# Designing an antibody against the ribonuclease VapC

The binder covers a face of bacterial VapC where helices, strands and loops bring hydrophobic side chains together with acidic ones. It is an antibody Fv, with residues numbered sequentially along each chain. Every structure here, and every gain, loss or tie, is an estimate from computation rather than a measurement.

Target: MRRIFLDTSYLQALADERDDLHDRAVAVSESNGFYGGVTTEMVLTELLNALSNRGEYLWQVAIEIVEALRDDPNIEIIPQTTDQFENAIKFYQQRLDKGYSLTDCASMLVMKEQGLWEIMTYDRHFTQEGFNALLRDN

Starting antibody: VH: QVQLQQSGPELVKPGASVKISCKASGYLSPFHYINWVKQRPGQGLEWIGRITPKYDKINYSEKFKGKATLTADKSSSTAYMHLSSLTSVDSAVYFCARHIYLLGSSRIFDYWGQGTSVTVSS VL: DILLTQSPAILSVSPGERVSLSCRASQSVNKYLHWYQQRTNGSPRPLIKYTNRLASGIPSRFSGSGSGTDFTLNINSVESEDIADYFCQQVASEPITFGAGTKLELK

Folding the sequences together gives this model.
Amino acid sequence: MRRIFLDTSYLQALADERDDLHDRAVAVSESNGFYGGVTTEMVLTELLNALSNRGEYLWQVAIEIVEALRDDPNIEIIPQTTDQFENAIKFYQQRLDKGYSLTDCASMLVMKEQGLWEIMTYDRHFTQEGFNALLRDN
Amino acid sequence: QVQLQQSGPELVKPGASVKISCKASGYLSPFHYINWVKQRPGQGLEWIGRITPKYDKINYSEKFKGKATLTADKSSSTAYMHLSSLTSVDSAVYFCARHIYLLGSSRIFDYWGQGTSVTVSS
Amino acid sequence: DILLTQSPAILSVSPGERVSLSCRASQSVNKYLHWYQQRTNGSPRPLIKYTNRLASGIPSRFSGSGSGTDFTLNINSVESEDIADYFCQQVASEPITFGAGTKLELK
């Protein structure tokens, strides 16, 4: 089964109809057919934090996204561990000139470990590291 | 909490048309489908089709093409089903139901309307 | 279209009995099979999601099992409030289809 990493920019775009990427996020989701997904607790934390102070509607939508991901047997949510955090910090330090977030670094390491190269994101940082950022392509 | 409120019962003559509404309230995610389901007495459930209100994307069960027309009004959070050329086999309870389309495979109908009874009598 | 065949059509039981309801698919639906409960004059509600995941607010006496083409809904100890119609639904492919249902009634 094709497995795709789900990034914060994608989930946030789905949640918020006013997001410039909303229509593209929906279209890409529908065009890829049946697939599995991988994400991390760090990504979900970032989503919930990003939408926590933008009104009750987006707060509820963010919760609904997290619950839907947890409910789907084809979605793997990688739990947070000390080793992942420390390895992400090491990678973050190795890429100081790139401006990657710690979440980006953690996601890239999970993708490498899982053998994933496709990701639902618009973030060019992933293309800089050789991943296929699906929200940047039609 | 999401709620789906449907329009009231319809009693109509053969050959007539009806339009059933399904108004959504509560915290509706923008990535959802509204589905329509038919239930005749003593029979199971038949899926009629679904609409994505945001994009007016519609999928019909082949059996209901030409019978049902789905529309939506995003500004009022209301989906509609128009049933045409009614005959006795169209007498049923019609439900609207929601599912979210996060990853294309998740299609649990988590919220249902109360149902709309349509009776076609001569 | 994927045909879902439920058996039995009607099941009469006494309170406290364990029951098993069958749903068979005409082709594999993997784990993409849901169960719904519909009480008299009510709307269907989710009971079991993805073959074996209990829906929110559903008592633990309900469970589901199976995969592929053969699925079972179990009620460990039937209570009077469980009198309802039970439907399976496949969501593996469109058109989405439902079984004809099993009517559970008390003796």

Each design is compared with the reference, the best so far, beginning with the starting antibody.

## Heavy-chain Y to T at position 27 and I to R at position 100

Y27 in CDR-H1 lies against target Y57 and Q60, and I100 in CDR-H3 against target E64. What happens with threonine and arginine in their places?

The design ranks worse. T27 keeps Y57 and hydrogen-bonds to Q60, but R100 meets A68 instead of pairing with E64. Lost packing at heavy-chain P30 and F31 may contribute.

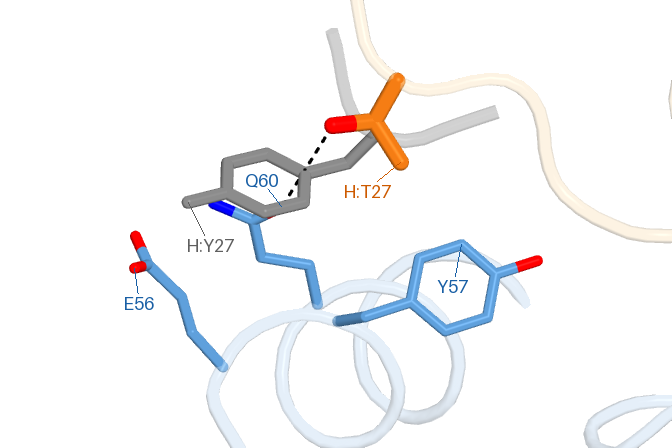
Heavy-chain Y to T at position 27, with the old side chain gray, the new one orange, and target E56, Y57 and Q60 blue. Here and below, any dashes link polar atoms that lie close in one sampled model; the discussion ignores those that don't recur across predictions.

## Heavy-chain K to H at position 57

K57 in CDR-H2 forms a salt bridge with target E30. How does histidine compare?

It scores about level, so lysine stays. H57 touches and hydrogen-bonds to E30, suggesting that a full charge is dispensable here.

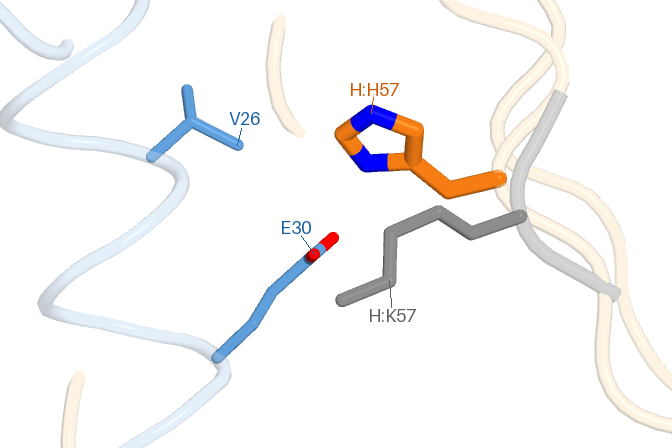
Heavy-chain K to H at position 57, with target V26 and E30.

## Heavy-chain H to N at position 32 and Y to D at position 55

H32 has no lasting target contact, while Y55 rests on target D23 and V26 and hydrogen-bonds to H22 and D23. What do these swaps do together?

They are computed to be favorable and enter the reference. Neither new residue holds a stable contact, though heavy-chain R107 gains a salt bridge to target D72. Other contacts disappear, leaving the gain largely unexplained.

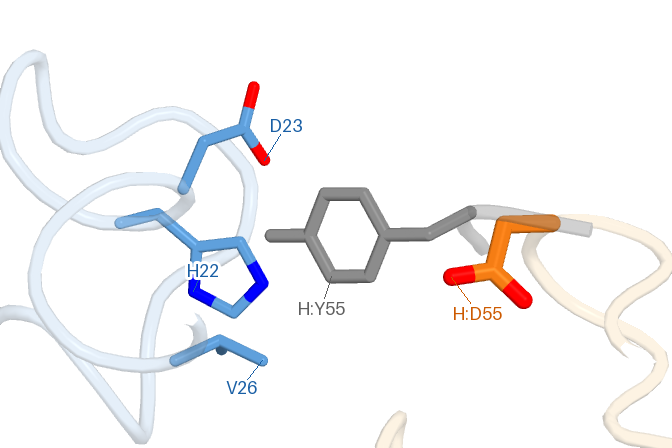
Heavy-chain Y to D at position 55, with target H22, D23 and V26.

## Heavy-chain L to I at position 103

L103 in CDR-H3 now sits against target Y10 and L69. Does an isomer change anything?

Isoleucine scores below the reference. It touches target L6, Y10 and Y35 but leaves L69, and the R107 salt bridge goes. Branching nearer the backbone may change how the loop settles.

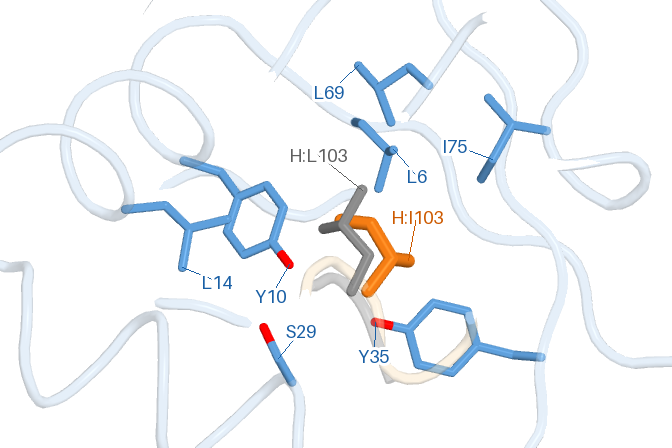
Heavy-chain L to I at position 103, with target L6, Y10, L14, S29, Y35, L69 and I75.

## Heavy-chain Y to N at position 101 and R to G at position 107; light-chain Y to W at position 32 and R to H at position 53

Heavy-chain Y101 grazes target E30, and R107 pairs with D72. Light-chain Y32 touches target F34 and hydrogen-bonds to N74, while R53 bonds to the backbone of D71. Where does replacing all four lead?

The design ranks better and becomes the reference, in a shifted pose. W32 lies against target Y35 and N74, and H53 against P73. N101 only brushes the target, and G107 has no lasting contact. Rings may suit these target loops, but no single swap can take the credit.

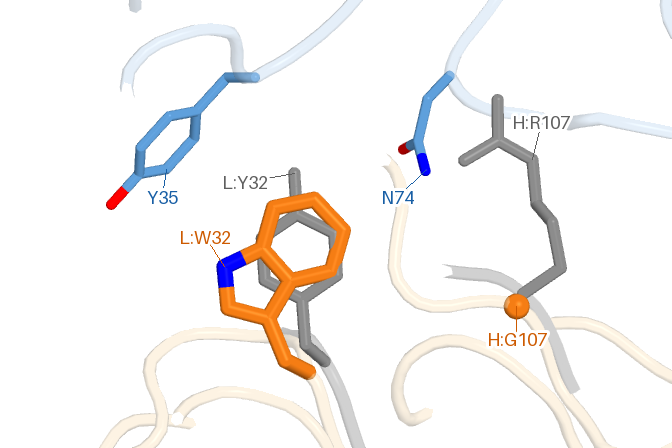
Light-chain Y to W at position 32 and heavy-chain R to G at position 107, with target Y35 and N74 and the old binder overlaid on the new pose.

## Heavy-chain F to I at position 31

F31 in CDR-H1 contacts V61, E64 and I65 on a target helix. Ring or branched chain?

Isoleucine scores above the reference and is kept. It retains E64 and I65 and trades V61 for L14, so its compact shape probably fits better between the helices.

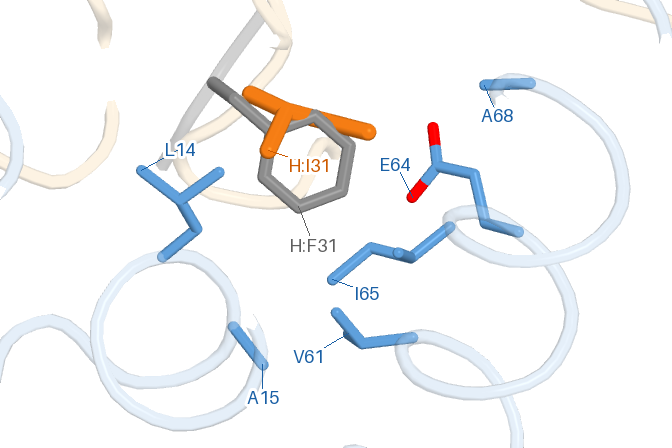
Heavy-chain F to I at position 31, with target L14, A15, V61, E64, I65 and A68.

## Heavy-chain Y to N at position 27 and S to R at position 105

Y27 leans on target Y57, and S105 now hydrogen-bonds to target E30. How does this pair fare?

It is computed to be favorable, and both swaps carry forward. N27 still meets Y57, while R105 only skims target G33 and F34. These contacts offer no clear explanation.

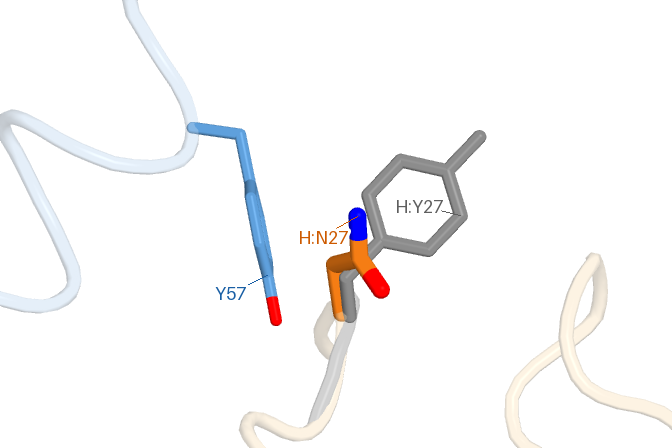
Heavy-chain Y to N at position 27, with target Y57.

## Heavy-chain L to I at position 28, K to S at position 54, L to G at position 103 and R to G at position 105

L28 and R105 touch the target lightly. K54 lies against target E17 and Y57, and L103 now against L6, G36 and I75. What follows from these mostly smaller residues?

The design ranks far worse. I28 and S54 make only glancing contact, G105 nothing lasting, and G103 gives up leucine's packing. Emptying that hydrophobic site is a plausible cause, though the swaps are not separated.

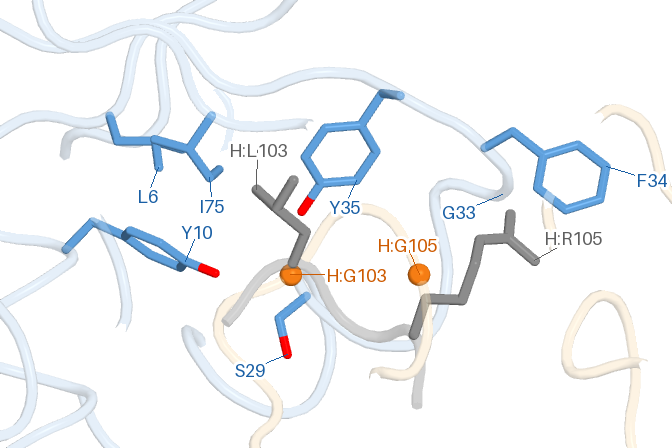
Heavy-chain L to G at position 103 and R to G at position 105, with target L6, Y10, S29, G33, F34, Y35 and I75.

## Heavy-chain P to F at position 30 and R to E at position 98

P30 nestles against target A15 and H22, and R98 just reaches target E64. What do a larger ring and a reversed charge bring?

The result is strongly unfavorable in the computation. F30 keeps only H22, E98 has no stable contact, and heavy-chain I31 and N32 lose hold of E64. Either a distorted CDR-H1 or added negative charge near E64 could be responsible.

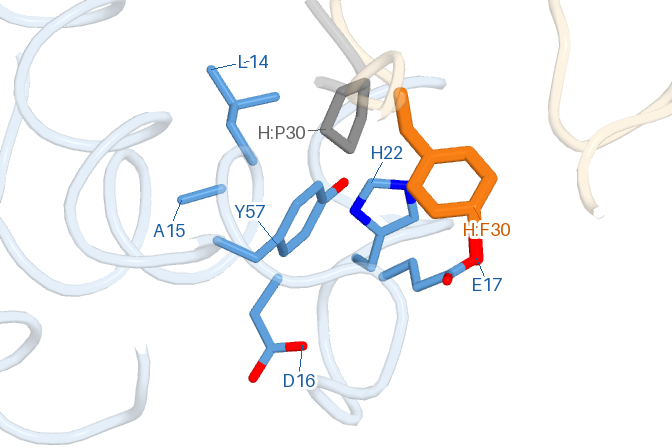
Heavy-chain P to F at position 30, with target L14, A15, D16, E17, H22 and Y57.

## Heavy-chain L to V at position 28 and S to R at position 29

L28 grazes target Y57, while S29 touches V61 and hydrogen-bonds to E64. How do valine and arginine perform?

They score far below the reference. V28 still grazes Y57, but R29 turns to Y57 and leaves serine's partners. Arginine may be too long to bond where serine does.

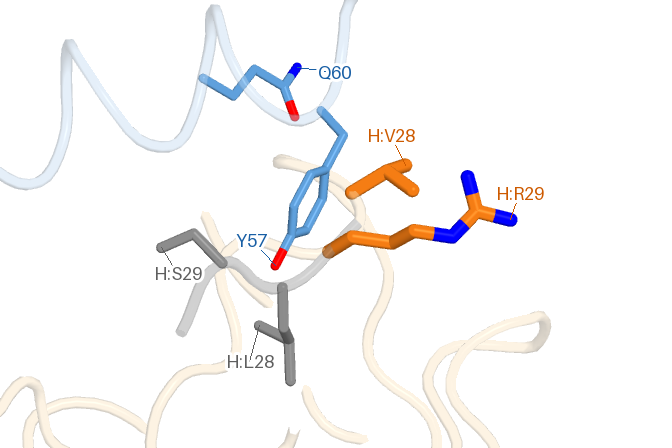
Heavy-chain S to R at position 29 and L to V at position 28, with target Y57 and Q60 and the old binder overlaid on the new pose.

## Heavy-chain K to N at position 54 and L to E at position 102; light-chain K to F at position 31 and Y to W at position 50

Heavy-chain K54 meets target E17 and Y57. L102 contacts target A68, L69 and I75, and its backbone bonds to Y10. Light-chain K31 hydrogen-bonds to target N74 and the Y35 backbone, and Y50 covers P73 and N74. What is the combined effect?

The design ranks much worse. N54 keeps E17 and W50 meets D72 and P73, but F31 loses lysine's bonds. E102 leaves L69 and I75 and sits near the like-charged D72. Repulsion and lost bonds may both contribute.

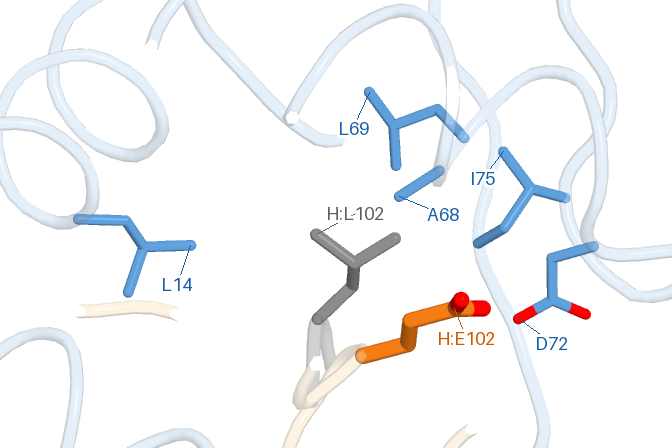
Heavy-chain L to E at position 102, with target L14, A68, L69, D72 and I75.

## Heavy-chain L to I at position 28 and light-chain H to K at position 53

L28 brushes target Y57, and H53 in CDR-L2 rests on target P73. How does this combination compare?

It scores far below the reference, and the pose moves. I28 remains marginal, while K53 leaves P73 for D71 without forming a salt bridge. The lost ring contact may matter.

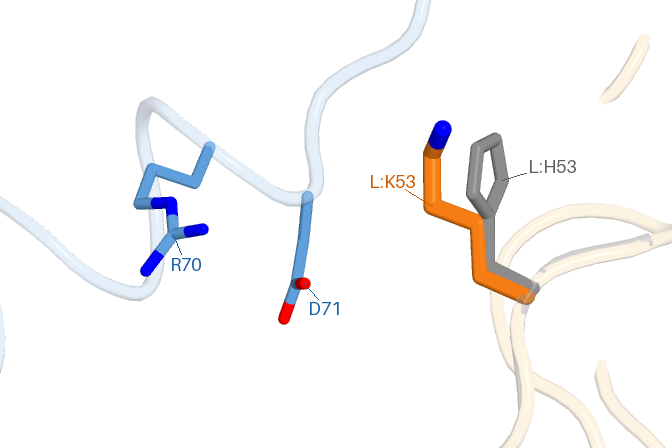
Light-chain H to K at position 53, with target R70 and D71 and the old binder overlaid on the new pose.

## Light-chain N to S at position 30

N30 in CDR-L1 lies against target Y35. Does a shorter polar residue matter?

The computed effect is about neutral, and asparagine stays. S30 scarcely reaches Y35, so this contact probably contributes little.

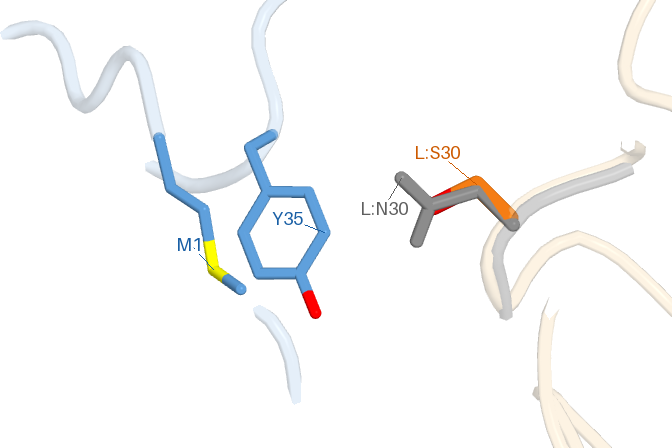
Light-chain N to S at position 30, with target M1 and Y35.

## Light-chain H to K at position 53

With H53 resting on target P73, what does lysine do alone?

It ranks far worse, so this swap could account for its earlier pairing's result. K53 again moves to D71, and heavy-chain Y33 and K57 lose their bonds to target E30 and D23. The ring on P73 may help position the whole antibody.

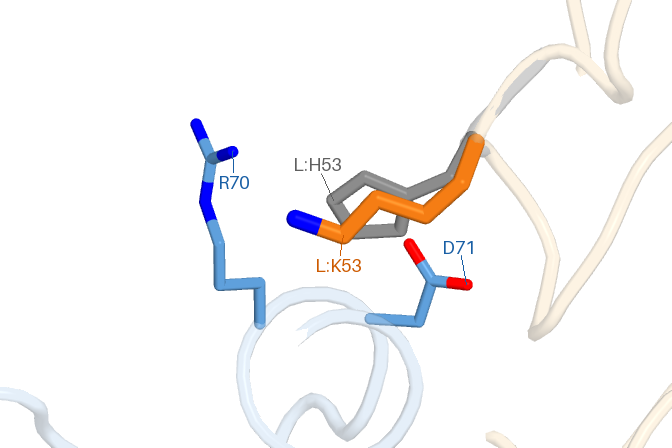
Light-chain H to K at position 53, with target R70 and D71 and the old binder overlaid on the new pose.

## Heavy-chain Y to P at position 33 and L to K at position 103

Y33 hydrogen-bonds to target E30, and L103 contacts target L6, G36 and I75. What happens with proline and lysine?

The design scores far below the reference and cannot be reliably placed on the target, so its contacts are unknown. Proline removes a hydroxyl and lysine brings charge to a hydrophobic site, and either could be costly.

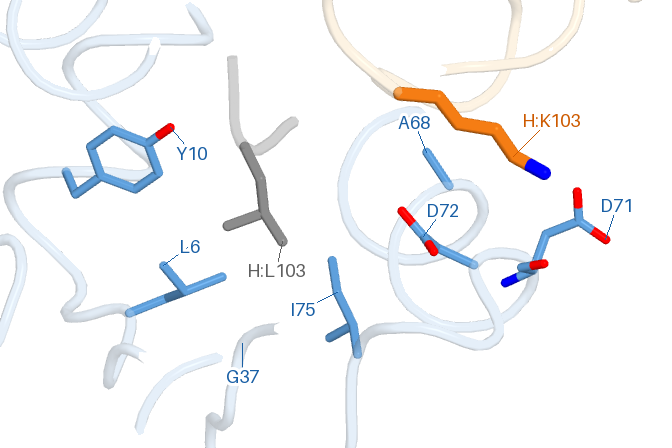
Heavy-chain L to K at position 103, with target L6, Y10, G37, A68, D71, D72 and I75 and the variant overlaid on the earlier pose.

## The overall best design

The best design is the reference completed by heavy-chain N27 and R105. It also carries heavy-chain I31, N32, D55, N101 and G107, and light-chain W32 and H53. It ranks far better than the start, with a confidently predicted interface.

Final antibody: VH: QVQLQQSGPELVKPGASVKISCKASGNLSPINYINWVKQRPGQGLEWIGRITPKDDKINYSEKFKGKATLTADKSSSTAYMHLSSLTSVDSAVYFCARHINLLGRSGIFDYWGQGTSVTVSS VL: DILLTQSPAILSVSPGERVSLSCRASQSVNKWLHWYQQRTNGSPRPLIKYTNHLASGIPSRFSGSGSGTDFTLNINSVESEDIADYFCQQVASEPITFGAGTKLELK

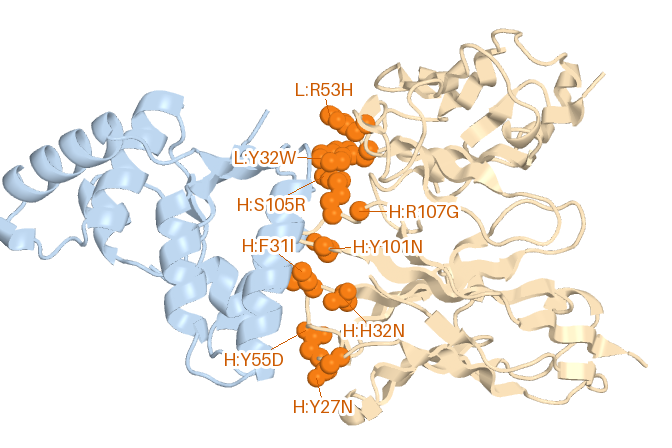
The final complex, with the target pale blue, the binder pale orange and the changed side chains as orange spheres.

## What this target wants from a binder

The predictions favor aliphatic side chains on the hydrophobic patches: heavy-chain I31 against target L14, and L102 and L103 against target L6, A68, L69 and I75. Heavy-chain P30 fits against target A15 and H22.

Polar partners serve the acidic residues. Heavy-chain S29 and N32 bond to target E64, Y33 and R50 to E30, and K57 to D23, while light-chain K49 pairs with D71. Along the target loops, the models favor light-chain K31 for hydrogen bonds and the rings of W32, Y50 and H53 against Y35, P73 and N74.

The clearest swaps to avoid, each tested alone, are isoleucine at heavy-chain 103 and lysine at light-chain 53. Combined swaps also caution against bulk at heavy-chain 29 and 30, acids at 98 and 102, and glycine or charge at 103. A nearby acid on the target does not by itself make lysine or arginine a favorable choice.